User: The target is a DUF1127 domain-containing protein from Sedimentitalea.

Target sequence: MTHALTLPFEGLGLVHRLIAGFKAAQARRAAFNRAYAELQMLSDRELMEFGLHRSDLVDLARDQAEQA

Starting nanobody, numbered sequentially like the target: QVQLVESGGGVVQAGGSLRLSCAASGSIRDAYLAAWYRQAPGNVRRLVAAISGGGRIINYEDSVRGRFTISRDNAENTVSLQMNSLKPEDTAIYYCNVLAYSDSSGRLTTSWGQGTQVTVSS

This is the structural model for those sequences.
């Protein structure tokens, strides 16, 4: 019932987890934006050489971002 | 710059298997795409298989789908191509390739290996 002993600690831990989650989401968004911008600089010819269509680039950028 | 060295090529009878390996001199974790290409005598180099940086997106040339499997191991800095049910028409020089950001050029660029010969006899 009472977590008063651990409330500041658990509250602090929750805040750290929320901040860590926000920073992770922000890092993934930044990685996506970078990857997408870099992929968009490829020409249609370069994309075709990899068997890619320009519509595939969102998925590639998302895949790269999920490694962040 | 990532340097790539292919290995695993050789001579094999039709119906046999080979596993090609591509060793990278640096981390391939930042490579957006890794791929195997092949070039048969008198023909242009063509894509065989490609795999995305995270491994979630994989594409194959129709003629190899179901027989070949591309994989990558970012911890070992390798890209592999398992080739099963080999046919004489699979005879070619196989090249490994990665697409990665180059600080010096400010854009994505490709790095190629030297190639490894695969010969499938009937």

Expert: All structures and binding outcomes here are computed predictions, and none comes from an experiment.

User: What does A31→F/S52→N do to the nanobody?

Expert: Predicted binding is weaker than for the starting design. In CDR1, A31 only grazes target Q64, while S52 in CDR2 hydrogen-bonds to target D63. The variant has no reliable pose, and either mutation could be responsible.

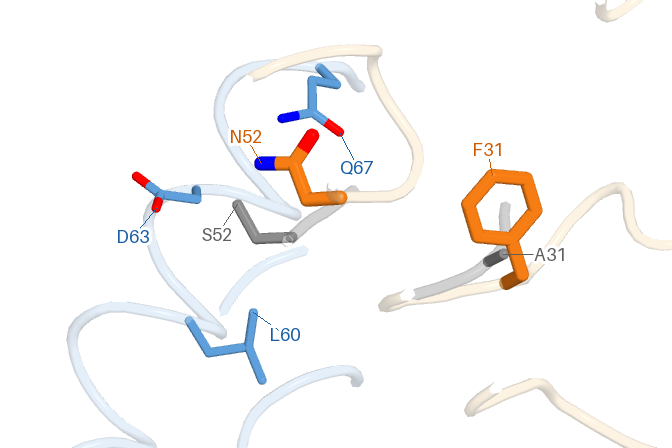
A31→F/S52→N near target L60, D63 and Q67, with old side chains gray, new ones orange and target residues blue. Throughout, dashed lines are the polar contacts of just the one model drawn; some don't hold up in repeat predictions, and the text doesn't count them.

User: What about G54→K, in CDR2?

Expert: The modelled interface is about as good as before. Lysine keeps glycine's backbone hydrogen bond to target D63 and adds packing against D63, E66 and Q67. Losses elsewhere, including the bond from binder N74 to target Q67, may offset that. The starting design stays.

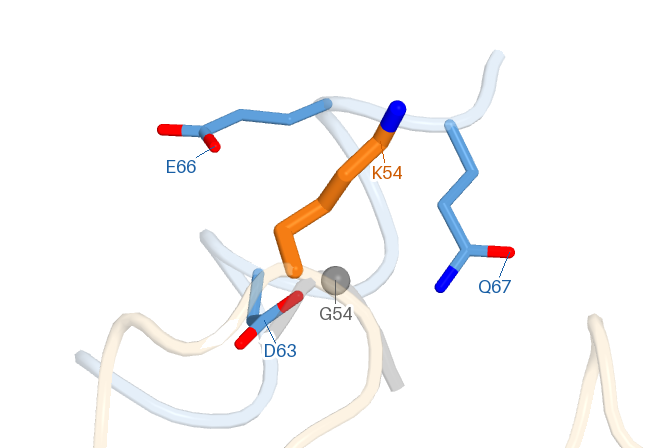
G54→K with target D63, E66 and Q67.

User: And D30→Q/Y32→S, in CDR1?

Expert: The modelled interface deteriorates. D30 hardly reaches target Q64, but Y32 lies against target A35, E38, L39 and Q64 and hydrogen-bonds to E38. No dependable pose emerges. Losing the large ring is a plausible cause, though the pair does not isolate it.

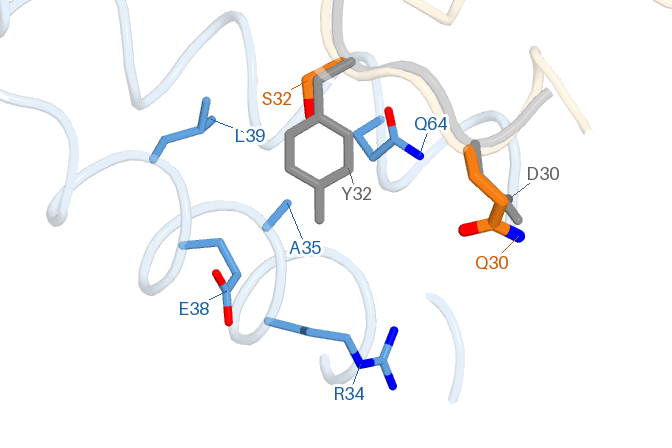
D30→Q/Y32→S with target A35, E38, L39 and Q64.

User: How does Y32→R fare?

Expert: Predicted binding is essentially unchanged. Arginine still packs against target A35, L39 and Q64 and replaces the hydrogen bond to E38 with a salt bridge, although it approaches the like-charged target R34. A long side chain can apparently stand in for the ring, but tyrosine stays.

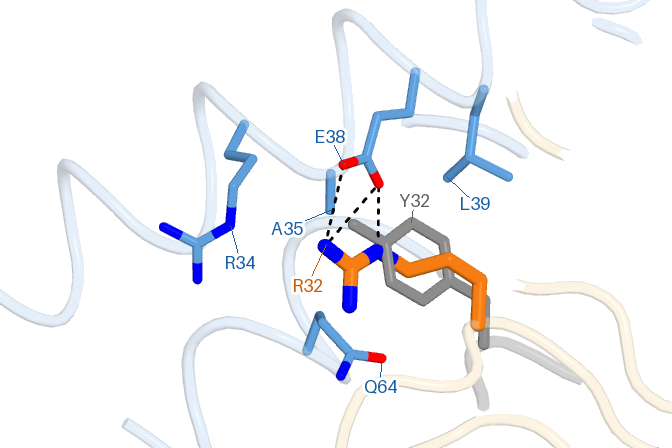
Y32→R with target R34, A35, E38, L39 and Q64.

User: What happens with G53→D, in CDR2?

Expert: The modelled interface holds level. The backbone bond to target D63 survives, and aspartate adds hydrogen bonds to target Q64 and Q67. Exposed polar groups already bond well to water, which may explain the lack of gain.

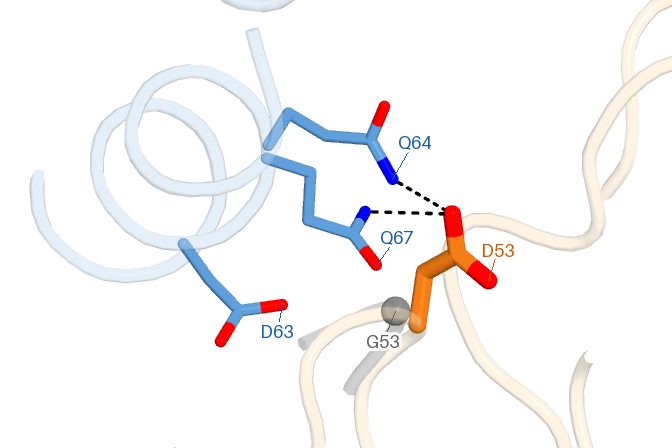
G53→D with target D63, Q64 and Q67.

User: And S52→L/G54→D, in the same loop?

Expert: Predicted binding is much weaker. Both original residues hydrogen-bond to target D63, and the variant finds no convincing pose. Leucine lacks serine's hydroxyl, and aspartate may be repelled by D63, but these effects cannot be separated.

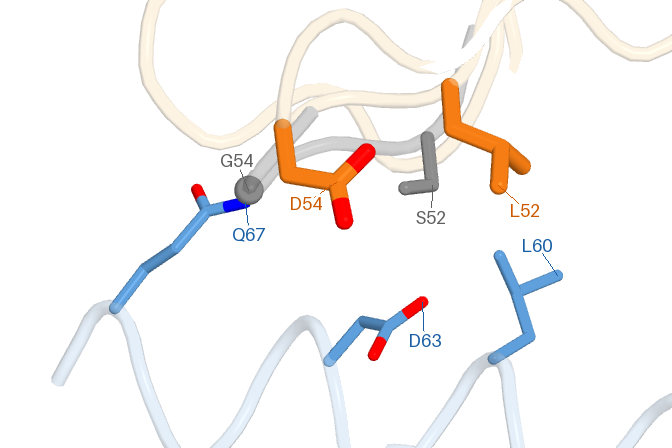
S52→L/G54→D with target L60, D63 and Q67.

User: What does L33→Y do in CDR1?

Expert: It makes little difference to predicted binding. Leucine rests on target F50, and tyrosine also reaches target L52 and L60, so this hydrophobic patch seems to have room for a ring. However, binder L47 loses F50 and binder N59 loses its bond to target G51. The starting design remains the best so far.

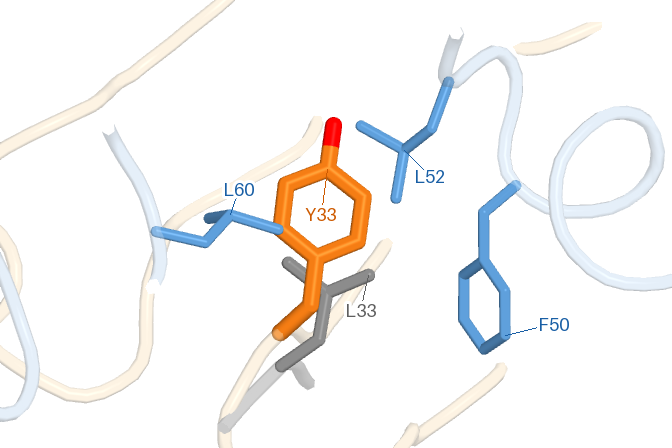
L33→Y with target F50, L52 and L60.

User: How about A50→P/R56→F, in CDR2?

Expert: Predicted binding stays about the same. Binder position 50 only brushes target F50 with either side chain. R56 forms salt bridges with target D63 and E66, whereas phenylalanine scarcely meets D63. Binder N59 and N74 also lose hydrogen bonds, so the contacts do not explain the tolerance.

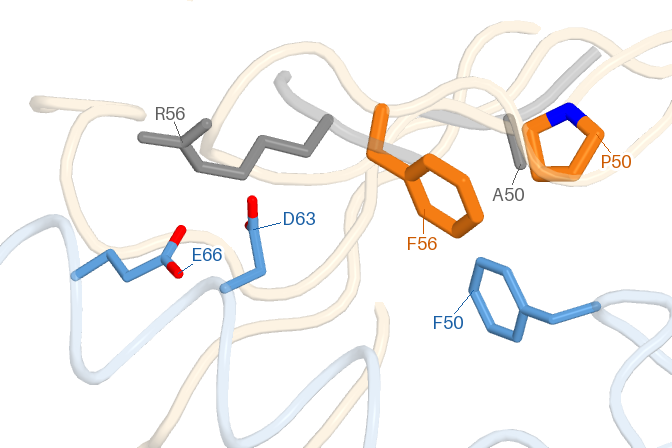
A50→P/R56→F with target F50, D63 and E66.

User: And L33→D/N59→S?

Expert: The modelled interface deteriorates sharply. L33 packs against target F50, and N59 in CDR2 hydrogen-bonds to the backbone of target G51. The variant has no trustworthy pose. Burying a charge against a hydrophobic patch is probably costly, though the shorter serine may also contribute.

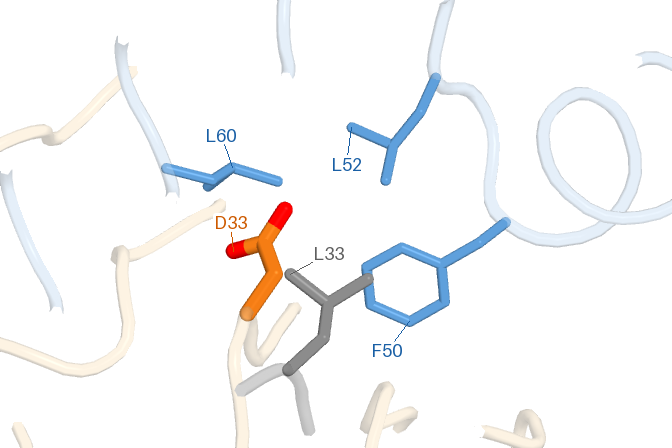
L33→D/N59→S with target F50, L52 and L60.

User: What about R56→M alone?

Expert: There is no clear change in predicted binding. Methionine gives up the salt bridges but keeps the backbone bond to target D63 and the packing on D63 and E66. The positive charge therefore looks dispensable here, though replacing it gains nothing.

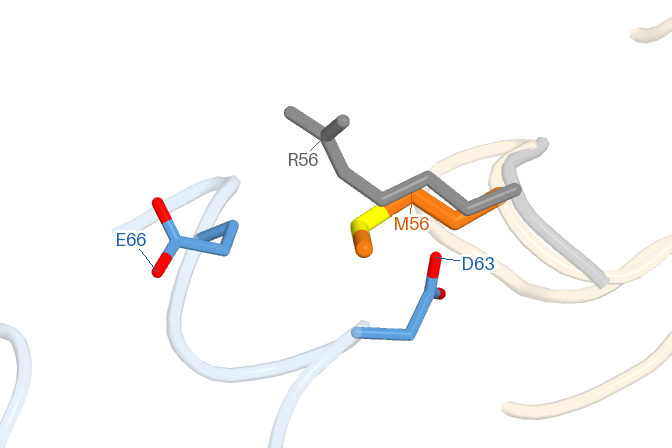
R56→M with target D63 and E66.

User: How does R29→V fare, in CDR1?

Expert: The modelled interface is comparable to the starting one, which stays. Arginine skims target Q64 and Q67, and valine skims only Q67, suggesting that this side chain contributes little.

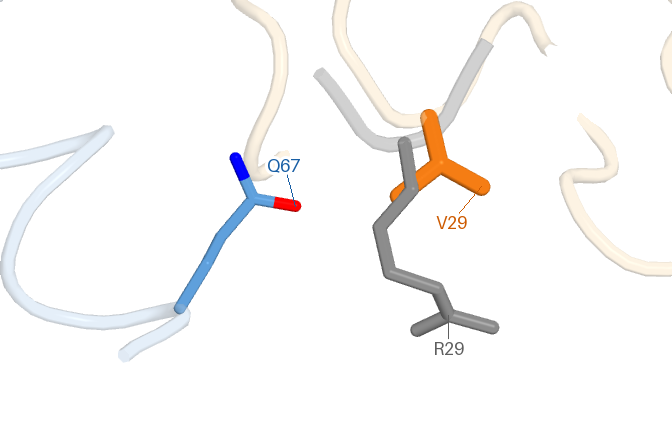
R29→V with target Q67.

User: What does R107→E do in CDR3?

Expert: Predicted binding is stronger, making this the best design so far. Arginine's salt bridge to target E46 disappears, and glutamate makes no lasting contact. Binder N59 gains a hydrogen bond to the backbone of target F50, while binder L108 and T110 lose packing on target L39 and F50, respectively. The binder may settle differently, but the contacts do not clearly explain the gain.

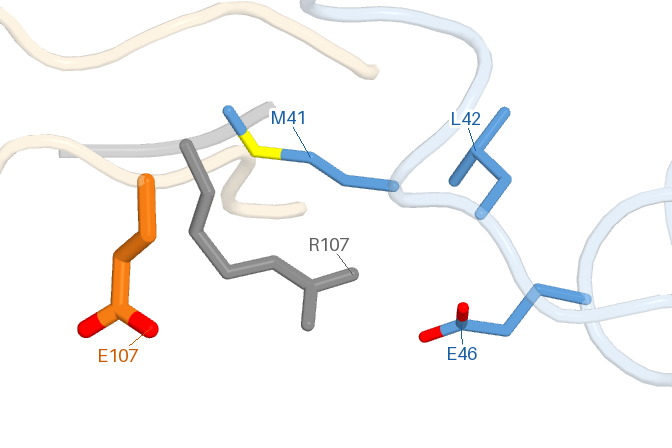
R107→E with target M41, L42 and E46.

User: With E107 in place, what about Y32→N?

Expert: Predicted binding is far weaker than for the best design so far. Tyrosine's packing along the target helix and its bond to target E38 give way to an uncertain pose. Since arginine is tolerated here and the serine variant also suffers, the position seems to need a large side chain.

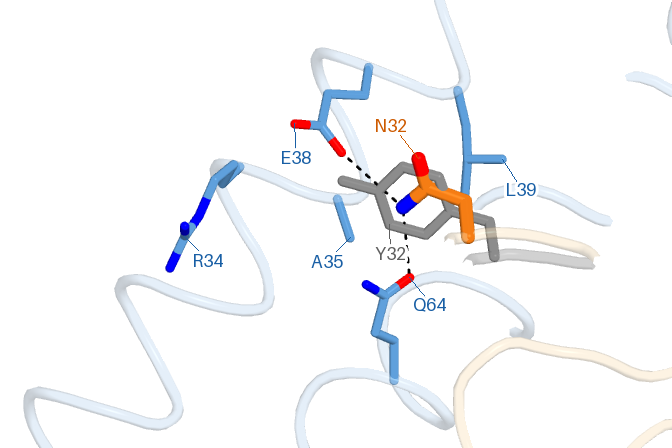
Y32→N with target A35, E38, L39 and Q64.

User: And R56→S?

Expert: The modelled interface deteriorates greatly. Serine keeps the backbone bond to target D63 and adds a side-chain one, but loses the packing on D63 and the salt bridges to D63 and E66. The methionine and phenylalanine variants tolerate losing the charge, so size may matter more. Those variants still have R107, however, which limits the comparison.

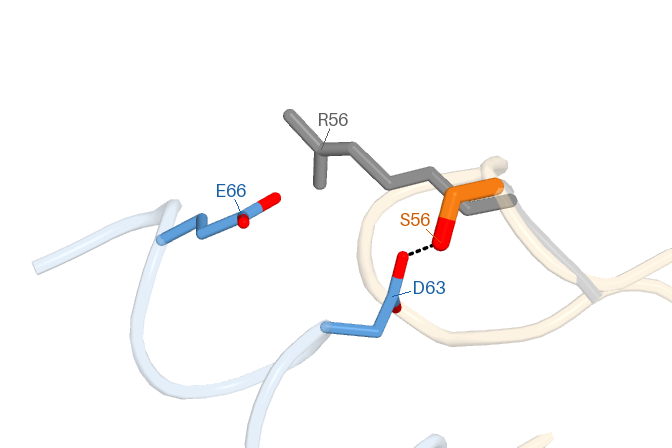
R56→S with target D63 and E66.

User: What happens with A100→R, in CDR3?

Expert: The modelled interface improves, and this variant becomes the best design so far. Neither alanine nor arginine touches the target consistently, but binder L108 regains its packing on target L39. The effect may be indirect, through loop shape or a more positive charge near a largely acidic site.

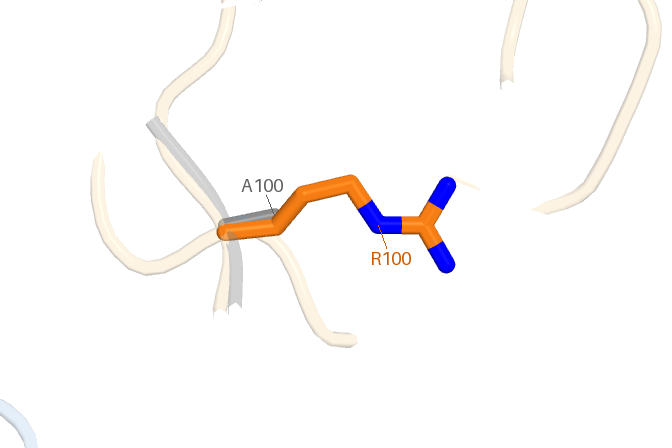
Close-up of A100→R, with no target residue near enough to draw.

User: On that design, what does L108→N/T110→Q do?

Expert: Predicted binding is stronger, and both CDR3 mutations join the best design so far. L108 packs against target E38, L39 and L42, while asparagine keeps L42 and hydrogen-bonds to the E38 backbone. Glutamine reaches target F50, which T110 no longer holds. Either mutation could supply the gain, which comes despite binder D103 now lying near the like-charged E38.

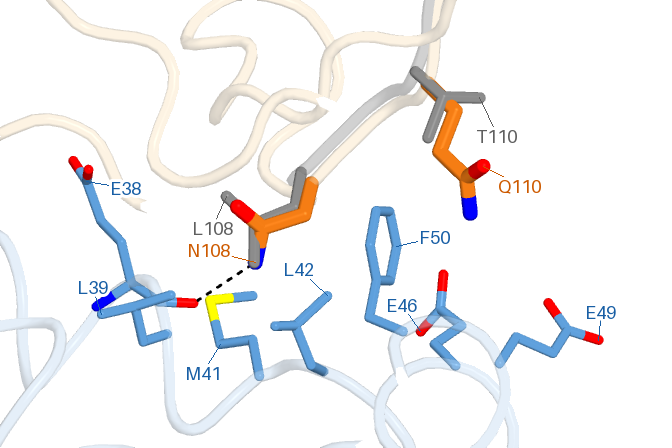
L108→N/T110→Q with target E38, L39, L42 and F50.

User: And D103→G, in the same loop?

Expert: Predicted binding barely moves. Glycine removes the negative charge near target E38 and makes no stable contact. The repulsion may be mild, or extra flexibility may cancel the relief. D103 stays.

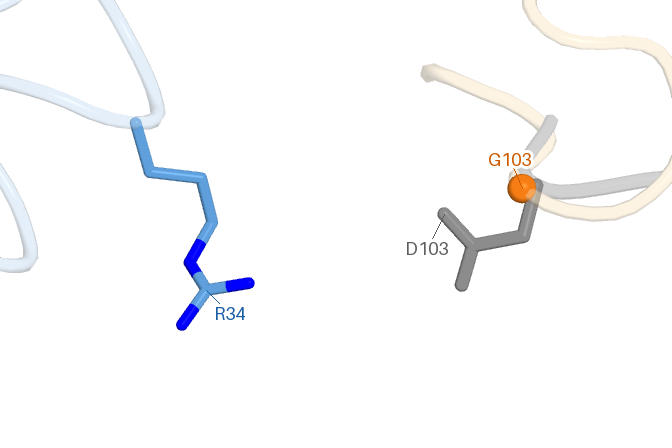
D103→G with target R34.

User: What about G55→M, in CDR2?

Expert: The modelled interface neither improves nor deteriorates appreciably. Glycine's backbone hydrogen-bonds to target D63, while methionine only grazes it. Neighbouring residues may hold D63 well enough without that bond. G55 is retained.

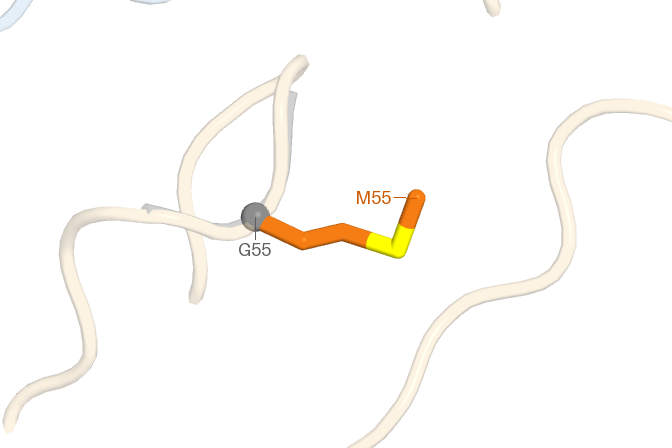
Close-up of G55→M, with no target residue near enough to draw.

User: Which design is best overall, and what does this target want from a binder?

Expert: The best carries A100→R/R107→E/L108→N/T110→Q, all in CDR3. Its predicted binding is much stronger than the starting design's, and its interface is modelled with confidence.

Final sequence: QVQLVESGGGVVQAGGSLRLSCAASGSIRDAYLAAWYRQAPGNVRRLVAAISGGGRIINYEDSVRGRFTISRDNAENTVSLQMNSLKPEDTAIYYCNVLRYSDSSGENTQSWGQGTQVTVSS

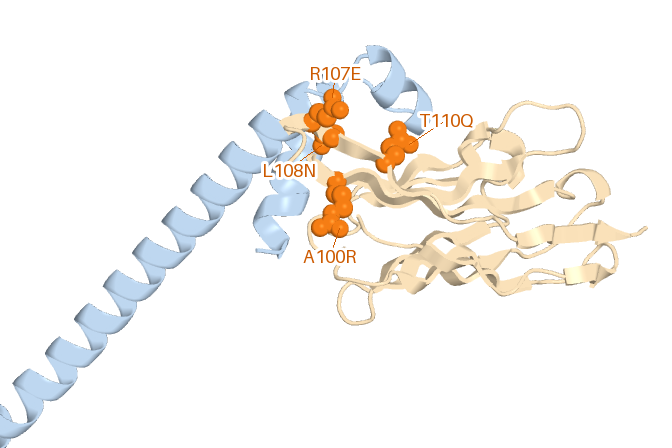
The whole final complex, with the target pale blue, the binder pale orange and side chains that differ from the start as orange spheres.

The predictions favor a binder that covers three areas. Along the target helix bearing A35, E38 and L39, binder position 32 needs a large side chain that both packs and bonds to E38, such as tyrosine or arginine.

Around target F50, they favor mostly hydrophobic packing, supplied by binder L33, A35, L47 and L99 along with Q110. Position 33 accepts leucine or tyrosine. Binder Y37 and N59 hydrogen-bond to the nearby target backbone.

At target D63, they favor hydrogen bonds from binder S52 and the CDR2 backbone, with a sizeable side chain at position 56 that need not be charged. In CDR3, they favor R100, E107 and the N108/Q110 pair, although the first two appear to act indirectly.

The clearest things to avoid are short side chains at binder positions 32 and 56. Replacing S52 or putting an acid at 33 also looks risky, though that evidence comes only from paired mutations. Extra contacts from binder positions 33, 53 or 54 bring no predicted gain on their own.